Client: A tyrosine on a strand of the target, a BrnT family toxin from Enterobacterales, lies against my nanobody's CDR2 loop. What does the surface around it want from a binder?

The target sequence is: MDICYDPDKDVKNRRKHGYSLADSALLDWDEMVVYEDNRQPFDEIRLIGLTYGLARLGNRIFSVCFTEHEEVYRIISLRLATRKEIQRYAET

The starting nanobody is: QLQLVESGGGLVQAGGSMRLSCAASGSVINYPFGWHRQAPGKQRELVAAIFIGETFYDDSVKGRFTISRDNTKNTVYLQMNSLKVEDTAVYYCARRKRGEPGWKYWGQGTQVTVSS

Here is the predicted structure of the unmutated complex.
């Protein structure tokens, strides 16, 4: 699994949420609950993943927005999950 | 094979308190546990969950119920305060299994009845 991201989006994510998009490498991708992002039309299918952040991420539940193409994950955003997202994780 | 056994249910007056226990046949550390409840004629619902690094409470119980664990006793608790008639249900303890969606291990349930 390869991870990539736009450096400008990484700067914005750090400012807005306090996490680098590179921190997505610390996610527990094996425990992830995944669904399609239906919030707005996009040029491509965007996915939302909910899972634990390992190591220095403290085992909190994170929400990652990403796309996948040929085994490369492009990370769009990374933040702590909201209460409703934690509920969705618990119910899935 | 993991076994979960709930205890501590019974009859209590509205406004009262009760603590439920879920004894596990194995360690409770590093596994998500949830307390669920099912009232007659209703679907089972998640009430509270204790994850590895955080907790979750349904809005109907937030501020009144507290989930916790005691690793030395391999036990998960649900402290229920300010009980309401609407809290009447069978309460179930459940645990998730790594790598699988959903709650995979369930106890037998314990009845909680709140009288006015």

Consultant: The structures and binding effects here are all a model's informed guesses, and none is measured. Numbering runs sequentially along each chain, with no antibody scheme. That tyrosine is target Tyr52, which forms a hydrophobic patch with Ile61, Ile86, Tyr89 and Ala90. Nearby, the target offers positive Arg60 and Arg83 and negative Asp28 and Glu31. Each step alters the baseline, the best design so far.

Client: Binder Ile52 rests against target Tyr52 and Asn59. What is the verdict on Ile52Pro: tighter, looser or the same?

Consultant: Tighter, by prediction, so it enters the baseline. Proline touches the same residues. Its ring restricts the backbone, so it may help by holding CDR2 in a suitable shape.

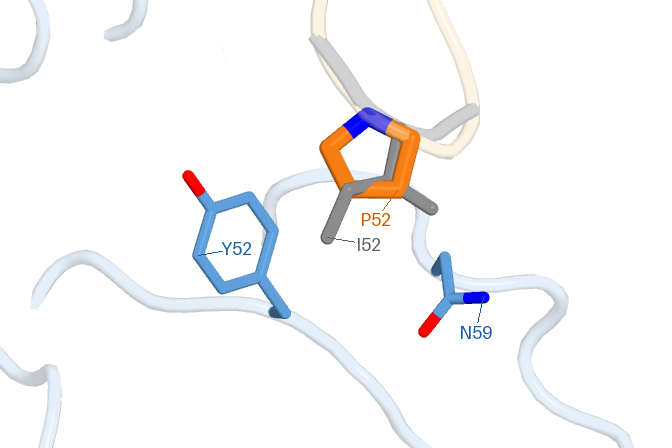
Ile52Pro is shown beside target Tyr52 and Asn59, with the old side chain gray, the new one orange and target residues blue. These views use one predicted model apiece and draw its polar contacts as dashes; a bond that most other predictions lack is treated as absent in the text.

Client: Binder Phe51 sits among target Tyr52, Ile61, Ile86, Tyr89 and Ala90. Does Phe51Leu strengthen or weaken the complex?

Consultant: It is predicted to weaken it greatly, so Phe51 stays. The variant has no reliable placement on the target. Leucine is hydrophobic too, but probably cannot cover the patch as a broad aromatic ring does.

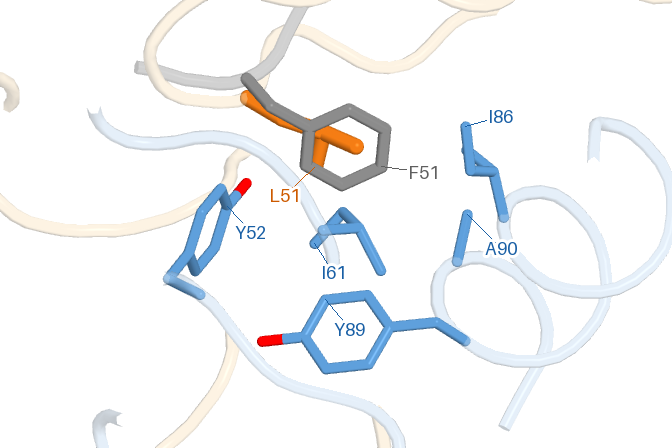
Phe51Leu is shown with target Tyr52, Ile61, Ile86, Tyr89 and Ala90.

Client: Binder Gly53 grazes target Gly58, Asn59 and Arg60, while Lys104 in CDR3 has no consistent contact. Would you keep or drop Gly53Ala with Lys104Tyr?

Consultant: Keep both; predicted binding improves. Ala53 settles against target Asn59 and Arg60, while Tyr104 finds no regular partner. Binder Phe56 leaves target Ile86, and binder Arg96 loses its hydrogen bond to target Ala90. The added methyl plausibly fills a small gap, though the replacements cannot be credited separately.

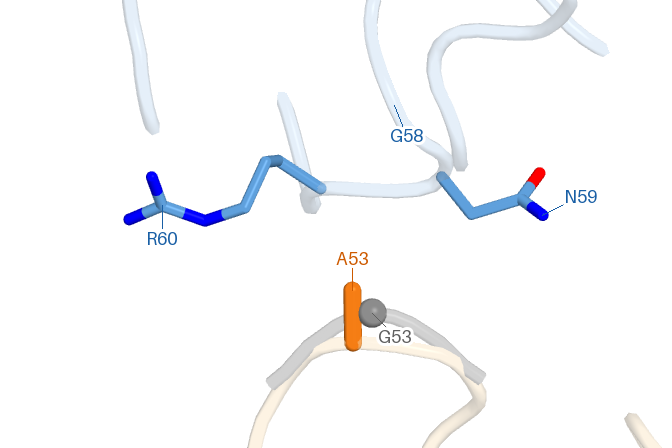
Gly53Ala is shown with target Gly58, Asn59 and Arg60.

Client: In CDR2, Glu54 lies against target Arg60 and Ile61, forming a salt bridge with the former and a hydrogen bond to the latter's backbone. Binder Phe56 touches target Gln87. Is Glu54Asp with Phe56Tyr predicted to improve on the baseline?

Consultant: Yes, and both carry forward. Asp54 keeps those polar links and now rests against target Arg60 and Ile86. Tyr56 keeps the Gln87 contact and adds a hydrogen bond to it. The new hydroxyl may help, as may a shorter acid with less flexibility to lose on binding.

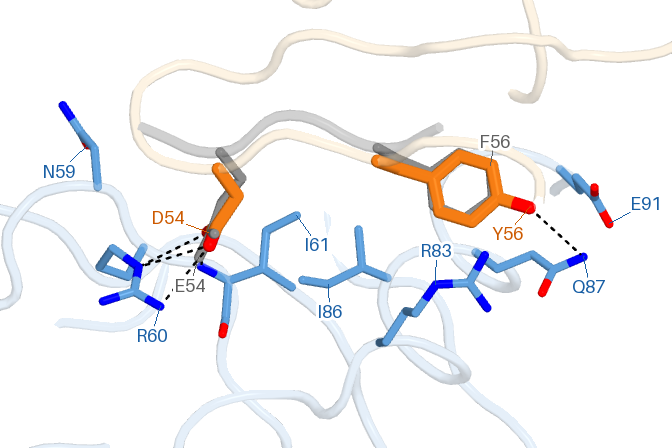
Glu54Asp and Phe56Tyr are shown with target residues including Arg60, Ile61, Ile86 and Gln87.

Client: Binder Tyr56 now engages target Gln87, and the backbone of Gly99 in CDR3 hydrogen-bonds to target Glu31. Is Tyr56Gln with Gly99Asn tighter, looser or the same?

Consultant: Far looser in the prediction, so the baseline stands. No dependable bound arrangement emerges. Losing the ring could cost packing, and losing glycine could strain the loop, but either might be responsible.

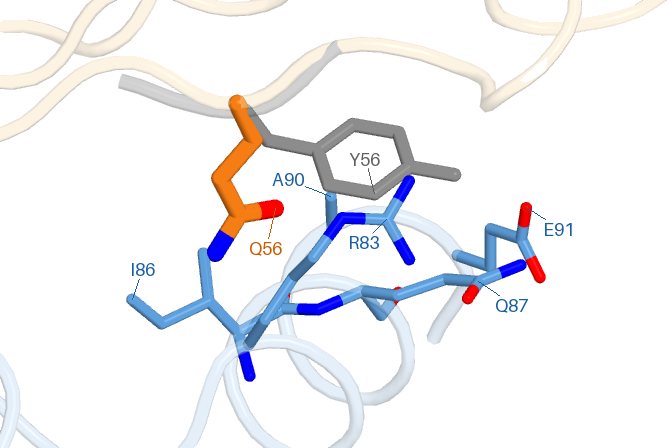
Tyr56Gln is laid onto the earlier design's pose, near target Arg83, Ile86 and Gln87.

Client: Pro32 in CDR1 brushes target Tyr52, and binder Ala53 meets target Asn59 and Arg60. Does Pro32Leu with Ala53Ser strengthen or weaken the complex?

Consultant: It weakens the modelled complex sharply, and neither is kept. Leu32 reaches target Tyr89, and Ser53 adds a hydrogen bond to the backbone of target Gly58. However, binder Phe51 and framework Leu46 both lose target Ala90. The new contacts may come at the expense of hydrophobic fit.

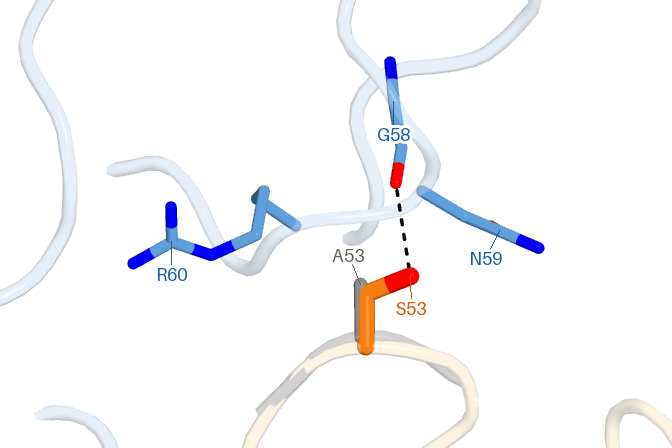
Ala53Ser is shown with target Gly58, Asn59 and Arg60.

Client: Binder Asp54 links to target Arg60 and Ile61. Trp103 in CDR3 rests on target Ala90 and hydrogen-bonds to its backbone. Would you keep or drop Asp54Glu with Trp103Tyr?

Consultant: Drop it; predicted binding suffers badly. Glu54 retains the polar links, but Tyr103 makes no lasting contact. Binder Ala53 also loses target Arg60, although contacts form elsewhere. Tyrosine may be unable to reproduce the indole's bonding geometry, but this step does not isolate that.

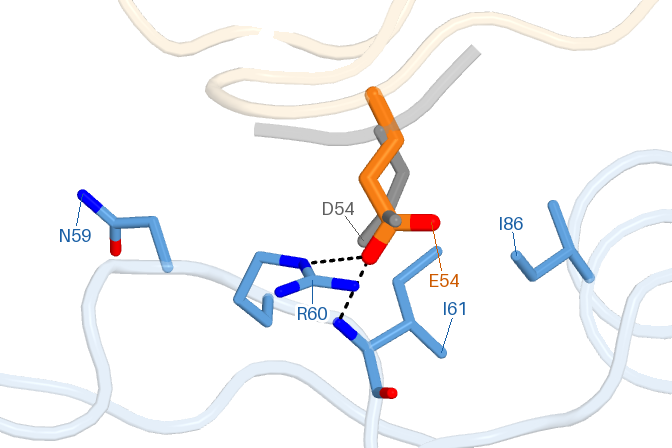
Asp54Glu is shown with target Asn59, Arg60, Ile61 and Ile86.

Client: Suppose Asp54Glu comes instead with Thr55Ile, at a CDR2 position that only skims target Ile86. Is that a predicted improvement?

Consultant: No, a step backward, so neither stays. Glu54 keeps its salt bridge and hydrogen bond, and Ile55 has no regular partner. The contacts do not explain the decline.

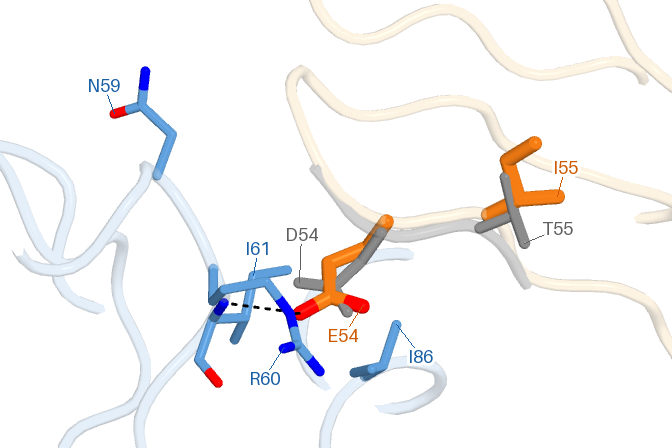
Asp54Glu and Thr55Ile are shown with target Asn59, Arg60, Ile61 and Ile86.

Client: Asn30 in CDR1 lightly touches target Asn59, and Arg96 in CDR3 hydrogen-bonds to the backbone of target Tyr89. What is your verdict on Asn30Asp with Arg96Ser?

Consultant: Looser, as computed, and the baseline holds. Neither new residue maintains a contact. Binder Tyr56 gains target Arg83, while binder Leu46 loses target Ala90. Serine is probably too short to replace arginine's bond, though Asp30 may contribute.

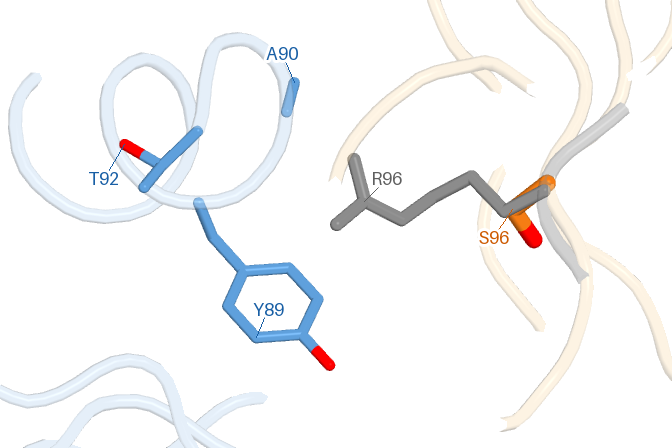
Arg96Ser is shown with target Tyr89, Ala90 and Thr92.

Client: Take that same arginine, bonded to target Tyr89. Does Arg96His alone strengthen or weaken the complex?

Consultant: It is expected to weaken it greatly, so Arg96 remains. His96 touches target Ala90 and bonds to that backbone instead. Among other shifts, binder Phe51 loses target Tyr52 and Tyr89. Arginine's reach seems to allow a backbone bond while leaving the phenylalanine well seated.

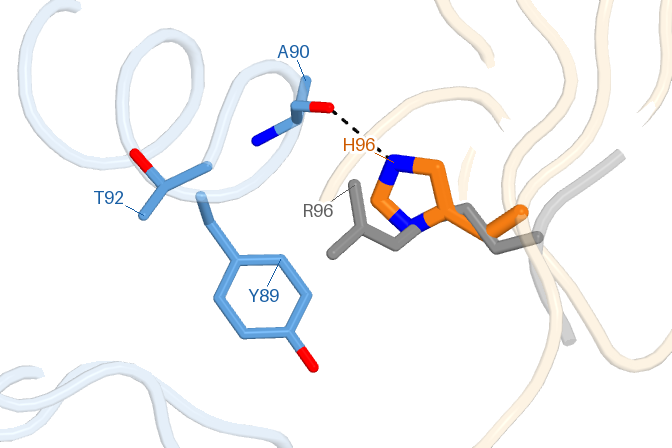
Arg96His is shown with target Tyr89, Ala90 and Thr92.

Client: Binder Phe51 covers the hydrophobic patch, while Arg98 in CDR3 forms a salt bridge with target Asp28 and leans on Glu31. Would you keep or drop Phe51Ile with Arg98Lys?

Consultant: Drop it; computed binding is much poorer. Ile51 misses target Ile86, Lys98 keeps Glu31 but loses the bridge, and binder Pro52 loses target Asn59. Preserving hydrophobicity and charge is apparently insufficient when the shapes change.

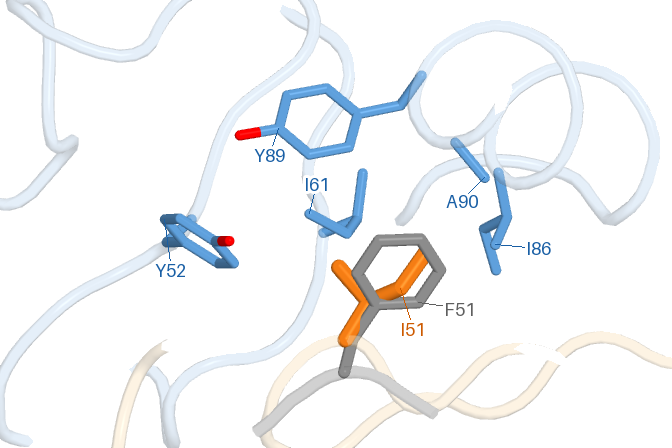
Phe51Ile is shown with target Tyr52, Ile61, Ile86, Tyr89 and Ala90.

Client: Tyr56Leu with Arg98Tyr changes the binder's partners for target Gln87 and Asp28. Is it predicted to beat the baseline?

Consultant: No, it falls far behind and is set aside. Leu56 touches target Ile86 and Gln87 without the hydrogen bond, and Tyr98 touches target Glu31 without bridging to Asp28. The backbone of binder Tyr57 also loses its bond to target Arg83. Packing probably cannot repay these polar losses.

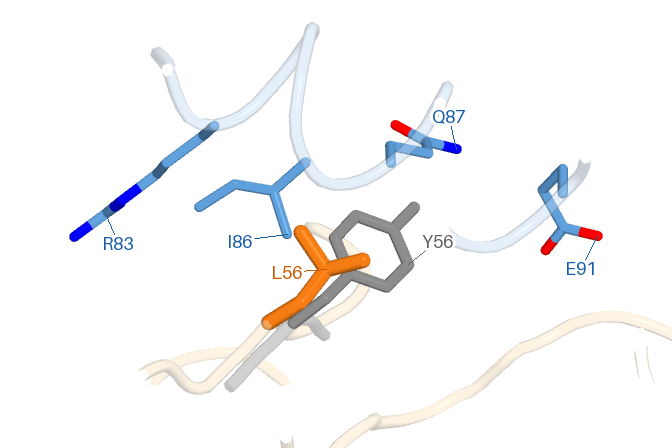
Tyr56Leu is shown with target Arg83, Ile86, Gln87 and Glu91.

Client: Return to binder Asn30, beside target Asn59, and binder Arg96, bonded to target Tyr89. Is Asn30Thr with Arg96Ser tighter, looser or the same?

Consultant: Much looser, by prediction, so neither is adopted. Both new residues lack stable contacts, and binder Leu46 again loses target Ala90. The missing arginine bond likely matters, but the contacts do not show why this pairing fares worse than the one with Asp30.

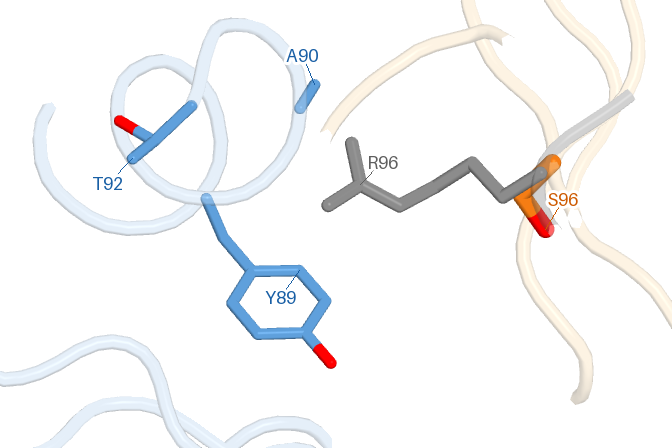
Arg96Ser is shown near target Tyr89, Ala90 and Thr92.

Client: Binder Pro52 meets target Tyr52 and Asn59, and binder Tyr56 bonds to target Gln87. Does reverting them, Pro52Ile with Tyr56Phe, strengthen or weaken the complex?

Consultant: It weakens the predicted complex, so the baseline stays. Ile52 has the same partners, while Phe56 touches target Arg83 and Gln87 without a hydrogen bond. This fits the earlier gain from proline and suggests, without proving, a role for the hydroxyl.

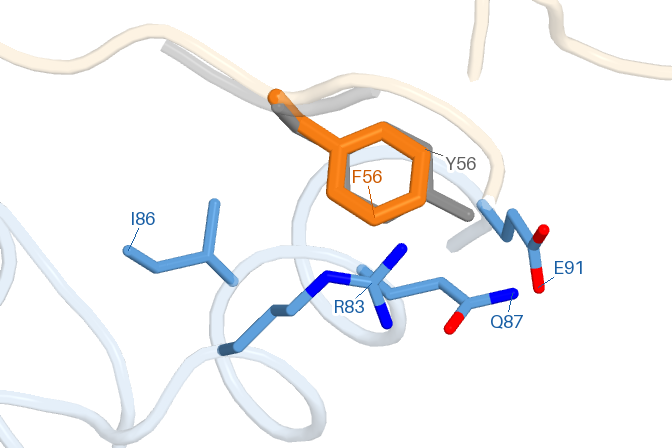
Tyr56Phe is shown with target Arg83, Ile86, Gln87 and Glu91.

Client: Binder Arg98 bridges to target Asp28 and lies against Glu31. Would you keep or drop Arg98Asn alone?

Consultant: Drop it; expected binding suffers. Asn98 loses the bridge and hardly reaches Glu31. This acidic area probably prefers a long, positive side chain.

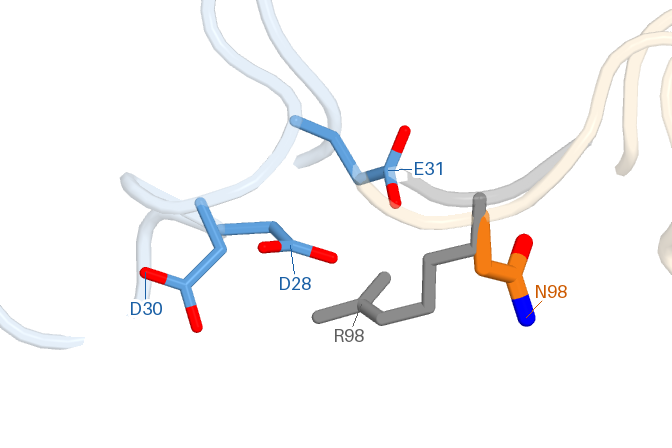
Arg98Asn is shown with target Asp28, Asp30 and Glu31.

Client: With binder Phe51 on the hydrophobic patch and Tyr56 on target Gln87, is Phe51Val plus Tyr56Phe a predicted improvement?

Consultant: No, a large setback, and neither is retained. The variant cannot be placed with confidence. Valine presumably leaves the patch underfilled, and removing the hydroxyl may add to the cost.

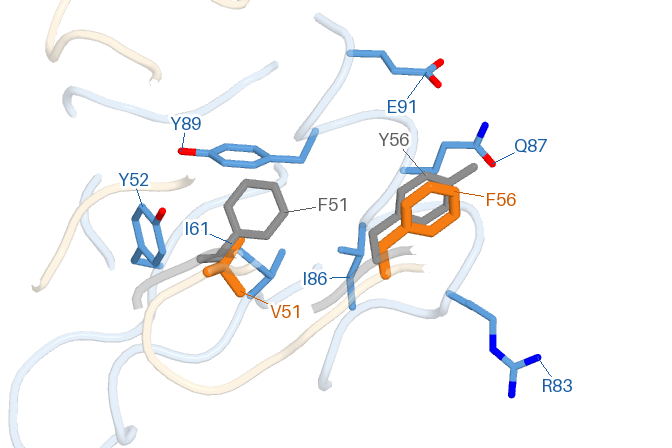
Phe51Val and Tyr56Phe are shown with target residues including Tyr52, Ile61, Ile86, Gln87 and Tyr89.

Client: Binder Ala53 sits against target Asn59 and Arg60, and Gly102 in CDR3 makes a backbone-to-backbone hydrogen bond with target Thr92. What is the verdict on Ala53Gln with Gly102Tyr?

Consultant: Far looser, as modelled, so both are discarded. Gln53 keeps alanine's partners, and binder Leu46 gains target Glu91, but Tyr102 loses the bond and merely brushes Thr92. Glycine may permit a close approach that tyrosine obstructs, though glutamine's bulk could also matter.

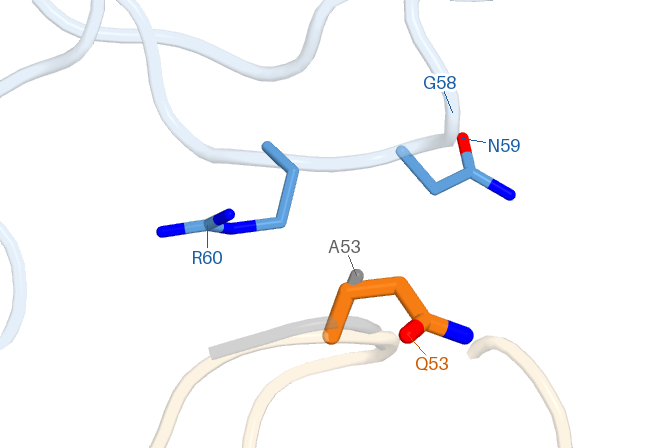
Ala53Gln is shown with target Gly58, Asn59 and Arg60.

Client: Which design is best overall?

Consultant: The one carrying Ile52Pro, Gly53Ala, Glu54Asp, Phe56Tyr and Lys104Tyr. It is predicted to bind far better than the start, with a confidently modelled interface.

Its sequence is: QLQLVESGGGLVQAGGSMRLSCAASGSVINYPFGWHRQAPGKQRELVAAIFPADTYYDDSVKGRFTISRDNTKNTVYLQMNSLKVEDTAVYYCARRKRGEPGWYYWGQGTQVTVSS

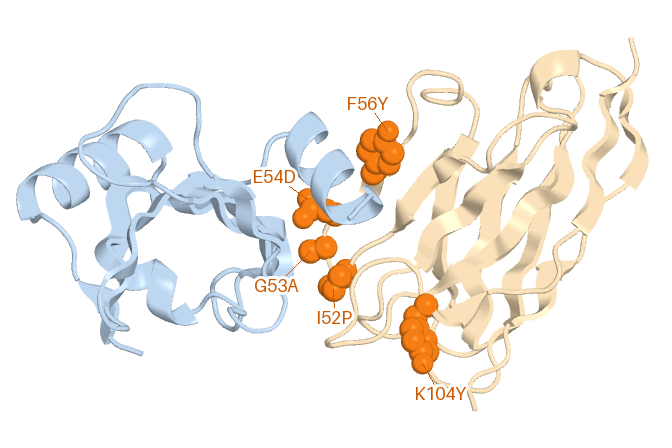
The final complex is shown with the target pale blue, the binder pale orange and side chains that differ from the start as orange spheres.

Client: So what does this target want from a binder?

Consultant: The predictions favor an aromatic anchor surrounded by well-placed polar groups. Single replacements give the clearest support: binder Phe51 on the hydrophobic patch, rigid Pro52 beside it, Arg96 reaching the backbone of target Tyr89, and Arg98 pairing with target Asp28.

Paired replacements more tentatively favor small Ala53, acidic Asp54 at target Arg60, and Tyr56 bonding to target Gln87. They also favor keeping binder Gly99, Gly102 and Trp103, which hydrogen-bond to target Glu31, Thr92 and Ala90, respectively. Binder Tyr104 has no demonstrated role of its own.

The predictions discourage aliphatic residues at binder position 51, shorter or neutral substitutes for the CDR3 arginines at 96 and 98, and extra contacts that come with a poorer seat for the phenylalanine.